Design review of a minibinder against a Legionella Aha1-like domain protein

The starting design is a 73-residue minibinder that lays two helices and a loop against the strands and loops of its target, an Activator of Hsp90 ATPase homologue 1/2-like C-terminal domain-containing protein from Legionella. Nothing here is measured: the structures are computed, and each change in binding reflects how a structure prediction model rates that variant's interface.

Target sequence: MSTISHDRIINASCATVFKALTTAQGLRSWFTRQIQGSGQLGTDWILSFEDHPSFDWKIVSIDNEKSVIWKCIEGPGHSQGTEARFQLKASSNSQCTLTISHQGWNKDDPKFARCVDIWRTLMQHLQVYCETGIASPVYH

Starting binder sequence: MIEVSPFLRRDLERQAEIYRRRAAEAGADPDDPAVSDAFIEVAARIWKESDPPSTAGHTYEDLVELFRYYVSQ

In silico complex, binder last:
């Protein structure tokens, strides 16, 4: 099993980063415009895209301002059953280190390398949103 | 009869909505087979290549038939 991992130091509070990861307004601001879901533990985020199959992510763990875990219910290739784990560590009240780990990939999955690049791009847009408030979702 | 899970149906319905919007924006006739076939072939290829679990057991031709059904609604 393979893991996609990225670290980012974000010049915003962990509260700001957490809100961006856990609200529909947040996800629409950095991920995709087409989000359905409430953000509550045990419910699903449905992420839709213009020209690609939707993801279904179940929210399986929330630790306020510390971590969020999504489990993939539906997605491309062998992504079903993988977990996206977001860990937040405050450096100060205005700086948060975010670690994303997308765990459980089959490394032979032809989509793995593309997902590595996609997560890198997603984290760049998340950082810009958290630091500036300017929404620039990667997908429409 | 092609079996369609609720998750795949939702994507099919959404792609049909996108098709109608794009046809309108381009001033194209959504009932023209040349217009719809181009969209259908690309969409079916994308879903087949993405290979999500909801399409397990569906051939490319199954997906073409499904997209055709939903865009013609």
């Amino acid at each position: 099993m393979s893991t996609i991992s990225h670290d980012r130091i974000i010049n915003a509070s962990c509260a700001t980063v957490f809100k961006a990861l856990t609200t529909a307004q947040g996800l629409r601001s950095w991920f995709t415009r087409q989000i359905q879901g409430s953000g509550q533990l045990g419910t699903d985020w449905i992420l839709s895209f213009e020209d690609h199959p939707s993801f279904d992510w179940k929210i399986v763990s929330i630790d306020n301002e510390k971590s969020v875990i999504w489990k993939c219910i539906e997605g491309p290739g062998h992504s079903q059953g993988t977990e996206a784990r977001f860990q937040l560590k405050a450096s100060s009240n205005s700086q948060c280190t975010l670690t994303i780990s997308h765990q459980g990939w089959n490394k032979d999955d032809p989509k793995f390398a593309r997902c590595v690049d996609i997560w890198r791009t997603l984290m760049q847009h998340l950082q810009v949103y958290c630091e500036t408030g300017i929404a620039s979702p990667v997908y429409h | 009869m092609i079996e369609v899970s609720p998750f795949l149906r939702r994507d099919l319905e959404r792609q049909a909505e996108i098709y109608r919007r794009r046809a309108a924006e381009a001033g194209a006739d959504p009932d023209d087979p040349a217009v719809s076939d181009a969209f259908i072939e690309v969409a079916a290829r994308i879903w087949k290549e993405s290979d999500p679990p909801s399409t397990a057991g569906h051939t490319y031709e199954d997906l073409v038939e499904l997209f055709r059904y939903y865009v013609s609604q």

The binder's first helix runs from Phe7, over the target's Ser54, Asp56 and Glu74, to Arg21 and Arg22, which pair with the acidic stretch at the target's Glu50 and Asp51. Its second helix covers the target's Asp51, His52 and Pro53, and the loop that follows reaches the target's Glu74 and Gln80. Both chains are numbered from 1, and changes are always to the binder.

Round 1 changes phenylalanine 7 to alanine, arginine 22 to glutamate, isoleucine 46 to threonine and proline 53 to glutamate. On the target, these positions respectively rest against Ser54, Asp56 and Glu74, form salt bridges with Glu50 and Asp51, touch Asp51, and lie against Glu74 and Gln80. Predicted binding is much weaker than for the starting design, and the model cannot place the variant reliably. Repulsion between the new glutamates and the acidic surface is plausible, as is lost packing, but the effects cannot be separated.

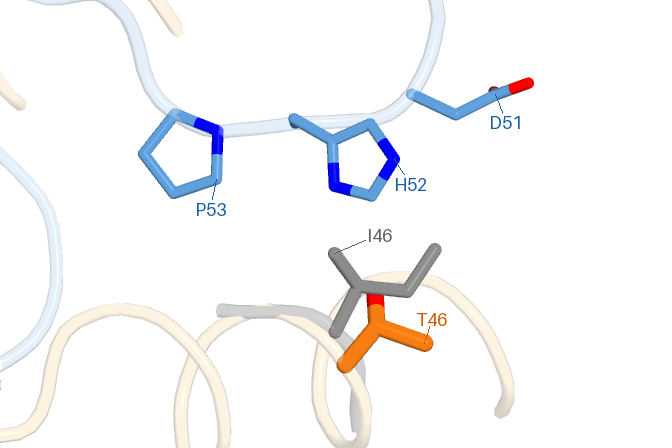
Isoleucine 46 to threonine, overlaid on the earlier pose, with the old side chain in gray, the new one in orange and the target's Asp51, His52 and Pro53 in blue. The close-ups each come from a single predicted structure, whose polar contacts are dashed; only those that persist from model to model count as bonds in the text.

Round 2 returns to the starting design and changes phenylalanine 7 to tyrosine, aspartate 11 to tyrosine, isoleucine 46 to leucine and glutamate 49 to isoleucine. Besides the packing at positions 7 and 46, this involves Asp11, which hydrogen bonds to the target's Ser54, backbone included, and Glu49, which only grazes the target's Lys111. Predicted affinity decreases sharply, leaving no trustworthy pose. A bulky ring at position 11 may be unable to reproduce aspartate's short-range bonding.

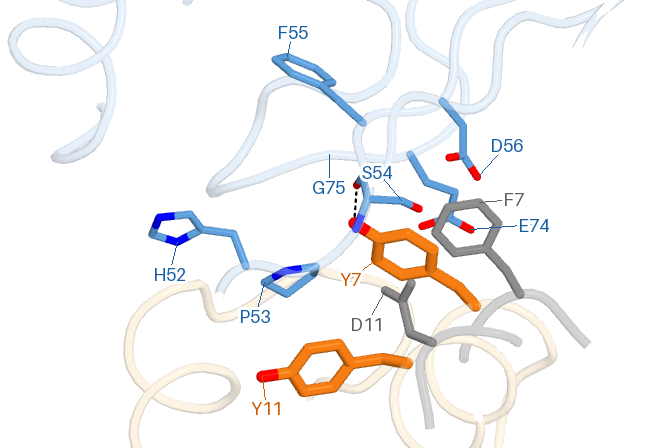
Phenylalanine 7 and aspartate 11, each changed to tyrosine, near the target's Ser54, Asp56 and Glu74.

Round 3 changes only phenylalanine 7 to tryptophan, enlarging the first-helix ring that lies over the target's Ser54, Asp56 and Glu74. Predicted binding is weaker. Trp7 hydrogen bonds to the target's Asp56 and still touches Glu74, but leaves Ser54, while the binder's Asp11 gains contact with the target's Pro53. The larger ring probably fits less well, and the new bond does not make up for it.

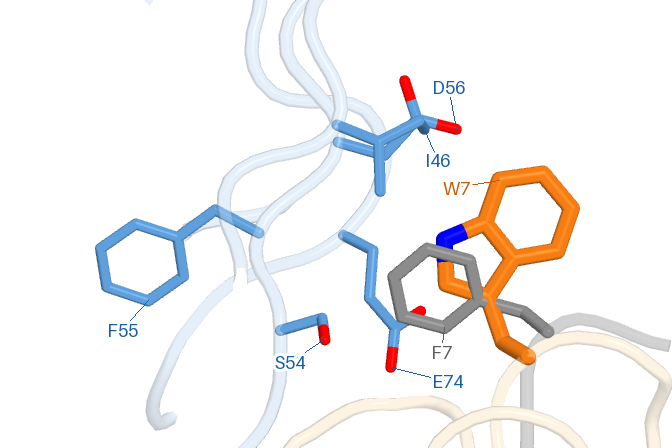
Phenylalanine 7 to tryptophan, with the target's Ser54, Asp56 and Glu74.

Round 4 changes glutamine 15 to tyrosine, tryptophan 47 to valine, glutamate 49 to aspartate and proline 53 to serine. The binder's Gln15 hydrogen bonds to the backbone of the target's Glu50, and Trp47 covers the target's His52 and Pro53. The other two sit by the target's Lys111 and by its Glu74 and Gln80, respectively. Predicted affinity decreases, and the placement becomes uncertain. Losing an amide, a broad ring or a rigid loop residue could each contribute.

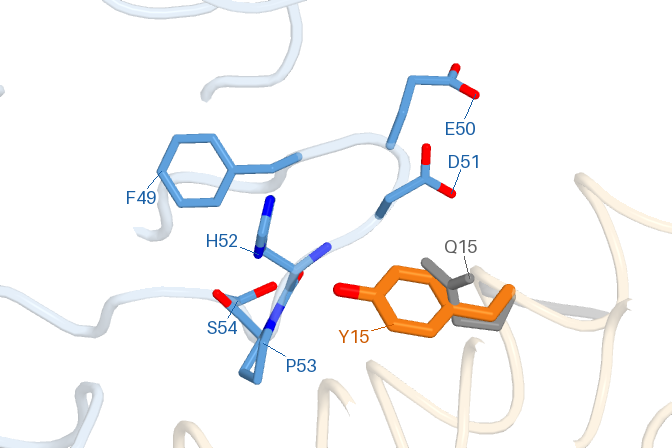
Glutamine 15 to tyrosine, superimposed on the earlier pose beside the target's Phe49, Glu50 and Asp51.

Round 5 stays within the first helix: arginine 10 to lysine, aspartate 11 to asparagine, arginine 14 to proline and arginine 21 to lysine. In order, the old residues touch the target's Ile46, bond to its Ser54, lean on its Gln34 and Ser48, and form a salt bridge with its Glu50. The variant has far weaker predicted binding and no dependable pose. Proline is the natural suspect because it interrupts a helix's backbone hydrogen bonding, though it is not tested alone.

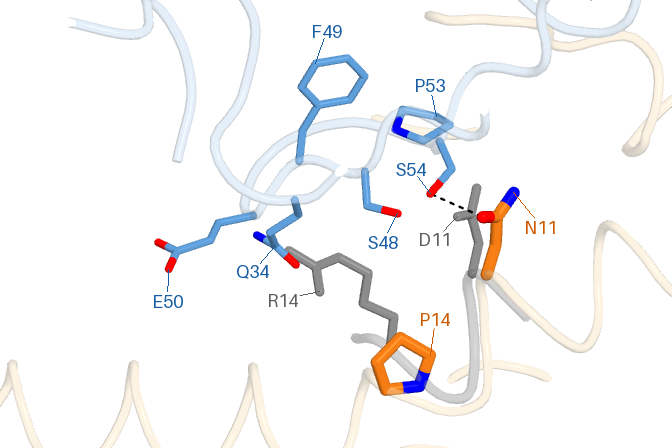
Aspartate 11 to asparagine and arginine 14 to proline, near the target's Gln34, Ser48 and Ser54.

Round 6 changes serine 54 to lysine in the binder's loop, where the serine hydrogen bonds to the target's Glu74 through both backbone and side chain. Predicted affinity decreases steeply, and no convincing complex emerges. Although lysine complements glutamate's charge, it is probably too long to replace a hydroxyl held close to the backbone.

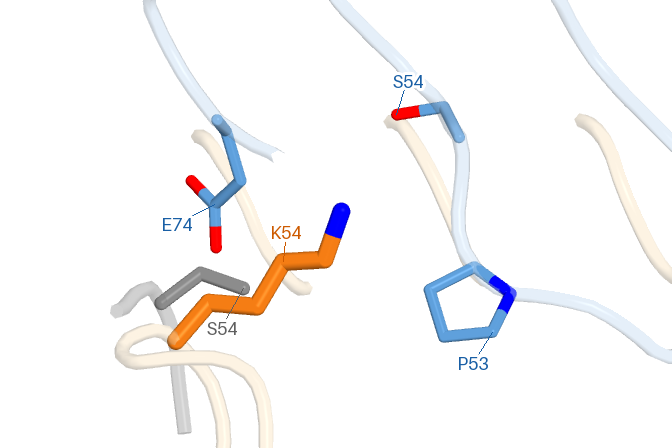
Serine 54 to lysine in the binder, facing the target's Pro53, Ser54 and Glu74.

Round 7 changes phenylalanine 7 to serine, at the contact with the target's Ser54, Asp56 and Glu74. Binding is predicted to be much weaker, with the binder's position unresolved. Even this polar patch seems to need the covering surface of a ring, which serine cannot supply.

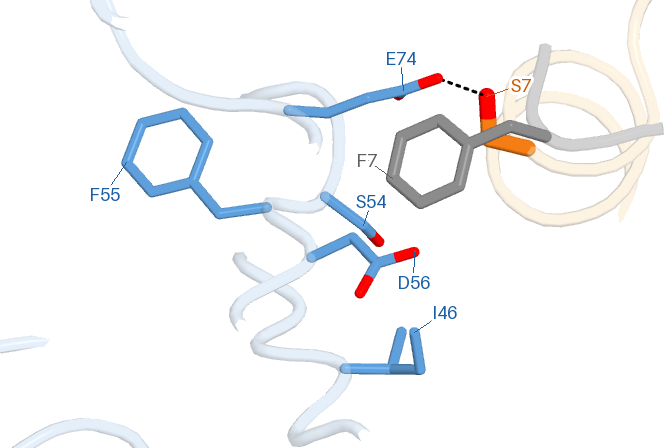
Phenylalanine 7 to serine, above the target's Ser54, Asp56 and Glu74.

Round 8 changes arginine 10 to asparagine, aspartate 11 to leucine, isoleucine 46 to phenylalanine and serine 50 to asparagine. The first three contact the target's Ile46, Ser54 and Asp51, respectively. The binder's Ser50, in the second helix, sits against the target's Pro53 and bonds backbone to backbone with its Gly77. A large decrease in predicted affinity follows, without a reliable pose. Leucine's side chain cannot hydrogen bond, and the larger residues at 46 and 50 may crowd the target's loops.

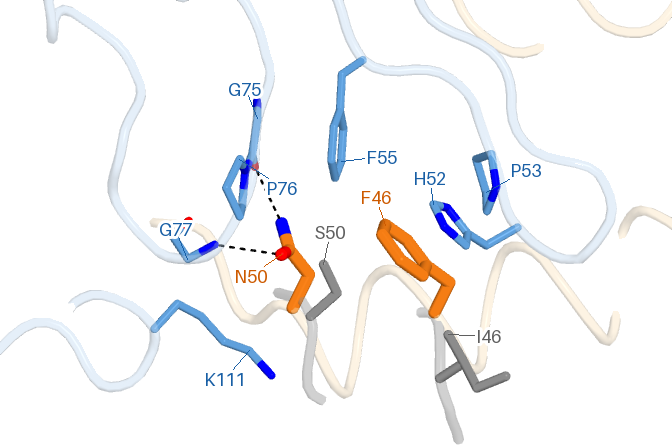
Serine 50 to asparagine and isoleucine 46 to phenylalanine, near the target's His52, Pro53 and Gly77.

Round 9 changes aspartate 11 to threonine, isolating the residue that bonds to the target's Ser54. Predicted binding is far weaker, and the model settles on no clear arrangement. Threonine is polar, but its branched shape probably lacks the reach for these bonds and suits a helix poorly.

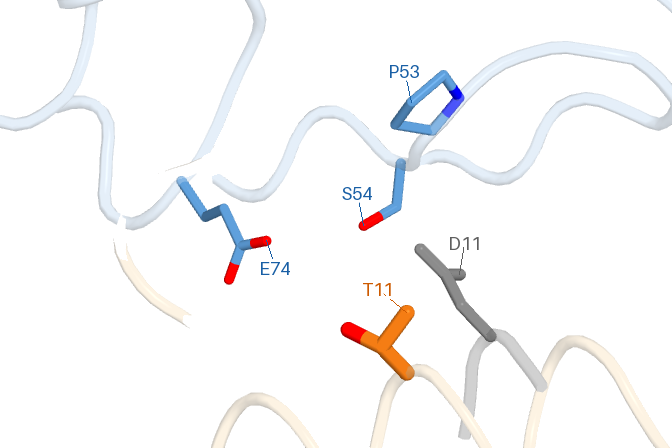
Aspartate 11 to threonine, beside the target's Pro53 and Ser54.

Round 10 changes serine 50 to alanine, removing a hydroxyl from the residue that meets the target's Pro53 and Gly77. Predicted affinity increases greatly, and this variant becomes the best design so far. Ala50 stays against the target's Pro53 without the backbone bond to Gly77, and the binder's Phe7 now also reaches the target's Ile46. These shifts do not explain so large a gain. A methyl group may suit the proline ring better than a hydroxyl does, and alanine also favors a helix.

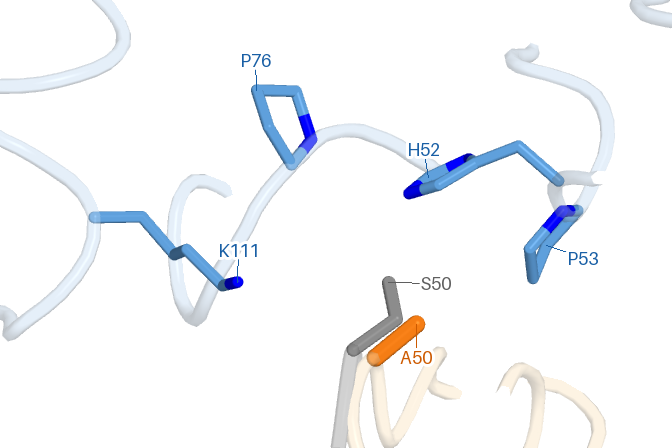
Serine 50 to alanine, next to the target's His52, Pro53 and Pro76.

Round 11 builds on the Ala50 design with phenylalanine 7 to valine, glutamate 49 to tyrosine, alanine 50 to glutamine and proline 52 to tyrosine. Phe7 spans the target's Ile46, Ser54, Asp56 and Glu74, Glu49 has no lasting contact, and the binder's Ala50 and Pro52 both touch the target's Pro53. Predicted binding is much weaker. Yet Tyr49 bonds to the target's Lys111 and Arg114, Tyr52 spreads over its Pro53, Ser54 and Glu74 to Pro76, and Gln50 meets its His52 and Gly77. Val7 retains only the target's Glu74. The added contacts may fail to offset lost coverage at position 7 and a looser fit at position 50.

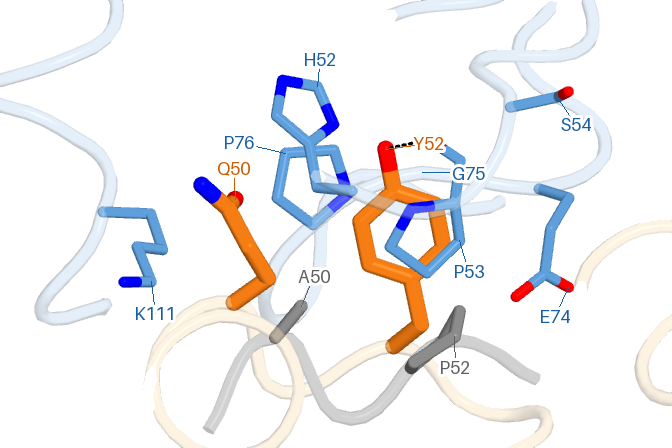
Proline 52 to tyrosine and alanine 50 to glutamine, with the target's His52, Pro53, Glu74 and Pro76.

Round 12 changes phenylalanine 7 to arginine in the Ala50 design, where the ring reaches from the target's Ile46 to its Glu74. Predicted affinity decreases greatly. Arg7 forms salt bridges with the target's Asp56 and Glu74 but gives up Ile46 and Ser54, and the binder's Arg14 loses a bond to the backbone of the target's Phe49. Shape appears to matter more here than charge pairing.

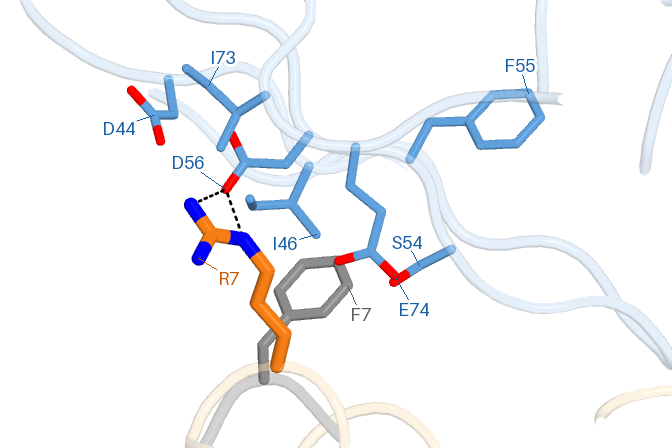
Phenylalanine 7 to arginine, among the target's Ile46, Ser54, Asp56 and Glu74.

Round 13 changes arginine 22 to glutamine, tryptophan 47 to tyrosine, glutamate 49 to tyrosine and proline 52 to lysine. Arg22 pairs with the target's Glu50 and Asp51, Trp47 covers its His52 and Pro53, Glu49 is largely free, and Pro52 touches the target's Pro53. The result is far weaker predicted binding with no credible pose. Lost charge pairing and a more flexible loop are both possible causes.

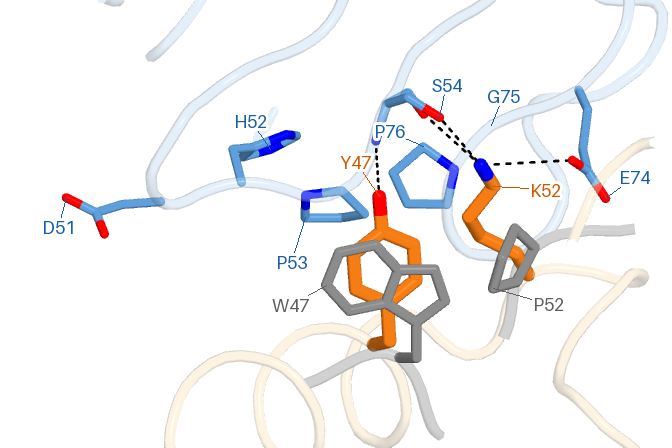
Proline 52 to lysine and tryptophan 47 to tyrosine, around the target's His52 and Pro53.

Round 14 changes phenylalanine 7 to leucine, aspartate 11 to glutamate, glutamine 15 to phenylalanine and glutamate 49 to glutamine. The first three engage the target's Asp56 patch, Ser54 and Glu50 backbone, respectively, while Glu49 makes no consistent contact. Predicted affinity decreases markedly, and the pose is again uncertain. Altering three successive contact points along one helix probably disturbs its seating.

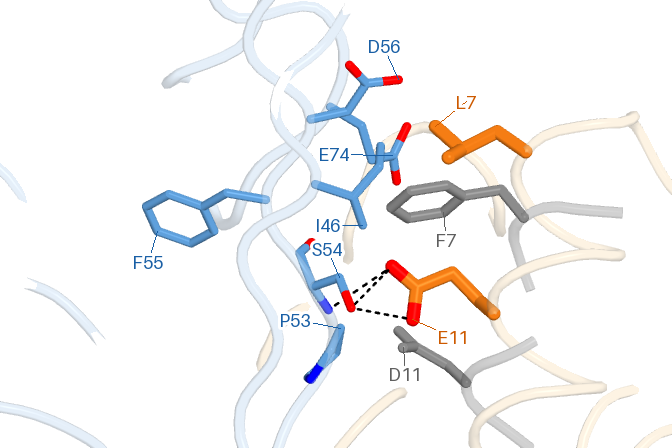
Phenylalanine 7 to leucine and aspartate 11 to glutamate, near the target's Ser54, Asp56 and Glu74.

Round 15 changes aspartate 11 to asparagine, isoleucine 18 to threonine, alanine 43 to isoleucine and tryptophan 47 to phenylalanine. Asp11 bonds to the target's Ser54, Ile18 rests on its Glu50, Ala43 in the second helix has no regular partner, and Trp47 covers the target's His52 and Pro53. Predicted binding is stronger, so all four changes are carried forward with Ala50.

Asn11 keeps the bonds to the target's Ser54 and touches its Pro53, Thr18 and Phe47 keep their predecessors' partners, and Ile43 reaches the target's Asp51. The binder's Arg10 gains a salt bridge with the target's Asp56 and contact with its Ile46, which Phe7 leaves. Gln15 takes over from Arg14 in bonding to the backbone of the target's Phe49. Extra packing and less negative charge near an acidic surface may both help, but no single change can be credited. Asn11 also appears in round 5, which suggests that loss owed more to its companions.

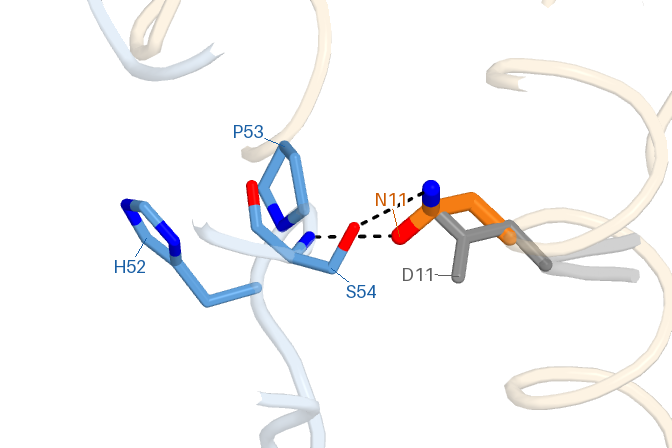
Aspartate 11 to asparagine, beside the target's His52, Pro53 and Ser54.

Round 16, made from that design, changes arginine 14 to methionine, phenylalanine 47 to leucine, glutamate 49 to aspartate and alanine 50 to valine. Arg14 now only brushes the target's Gln34, Gln36 and Ser48, and Glu49's backbone bonds to the target's Lys111. Phe47 and Ala50 both press on the target's His52 and Pro53, with Ala50 again bonded to its Gly77. Predicted binding is much weaker, and no pose is well supported. Losing the ring and adding a branched side chain may spoil the fit around the target's Pro53.

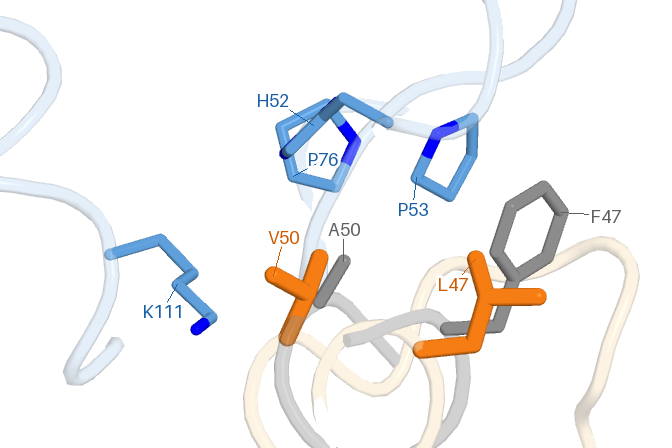
Alanine 50 to valine and phenylalanine 47 to leucine, placed on the earlier pose by the target's His52 and Pro53.

The best design overall is the one from round 15, carrying Asn11, Thr18, Ile43, Phe47 and Ala50. Its interface is modelled with confidence, and its predicted binding is much stronger than that of the starting design.

Final binder sequence: MIEVSPFLRRNLERQAETYRRRAAEAGADPDDPAVSDAFIEVIARIFKEADPPSTAGHTYEDLVELFRYYVSQ

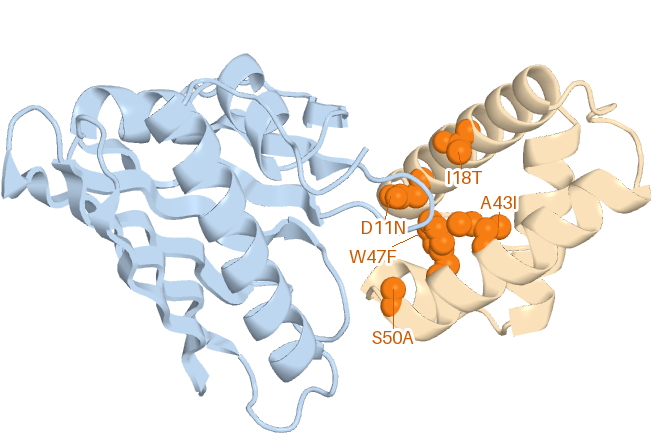
The final complex, with the target in pale blue, the binder in pale orange and the side chains that differ from the start as orange spheres.

The predictions favor a close fit around the target's Glu50 to Ser54 loop and neighboring Glu74. Single changes give the clearest guidance: phenylalanine at binder position 7 over the target's Ser54, Asp56 and Glu74, alanine at 50 against its Pro53, and serine rather than lysine at 54 to bond with its Glu74. Position 11 appears to need aspartate or asparagine to bond with the target's Ser54.

With less direct evidence, the predictions also favor phenylalanine or tryptophan at binder position 47 over the target's His52 and Pro53, isoleucines at 43 and 46 against its Asp51, and glutamine at 15 for its loop backbone. The binder's arginines at 10, 21 and 22, which pair with the target's acidic residues, and its prolines at 52 and 53 are worth keeping on the same terms. The predictions argue against trading Phe7 for a smaller, larger or charged residue and against threonine at 11, and more tentatively against bulk at 50 or proline within the first helix. On this target, a new hydrogen bond or salt bridge is not enough to expect stronger binding when it comes at the cost of fit.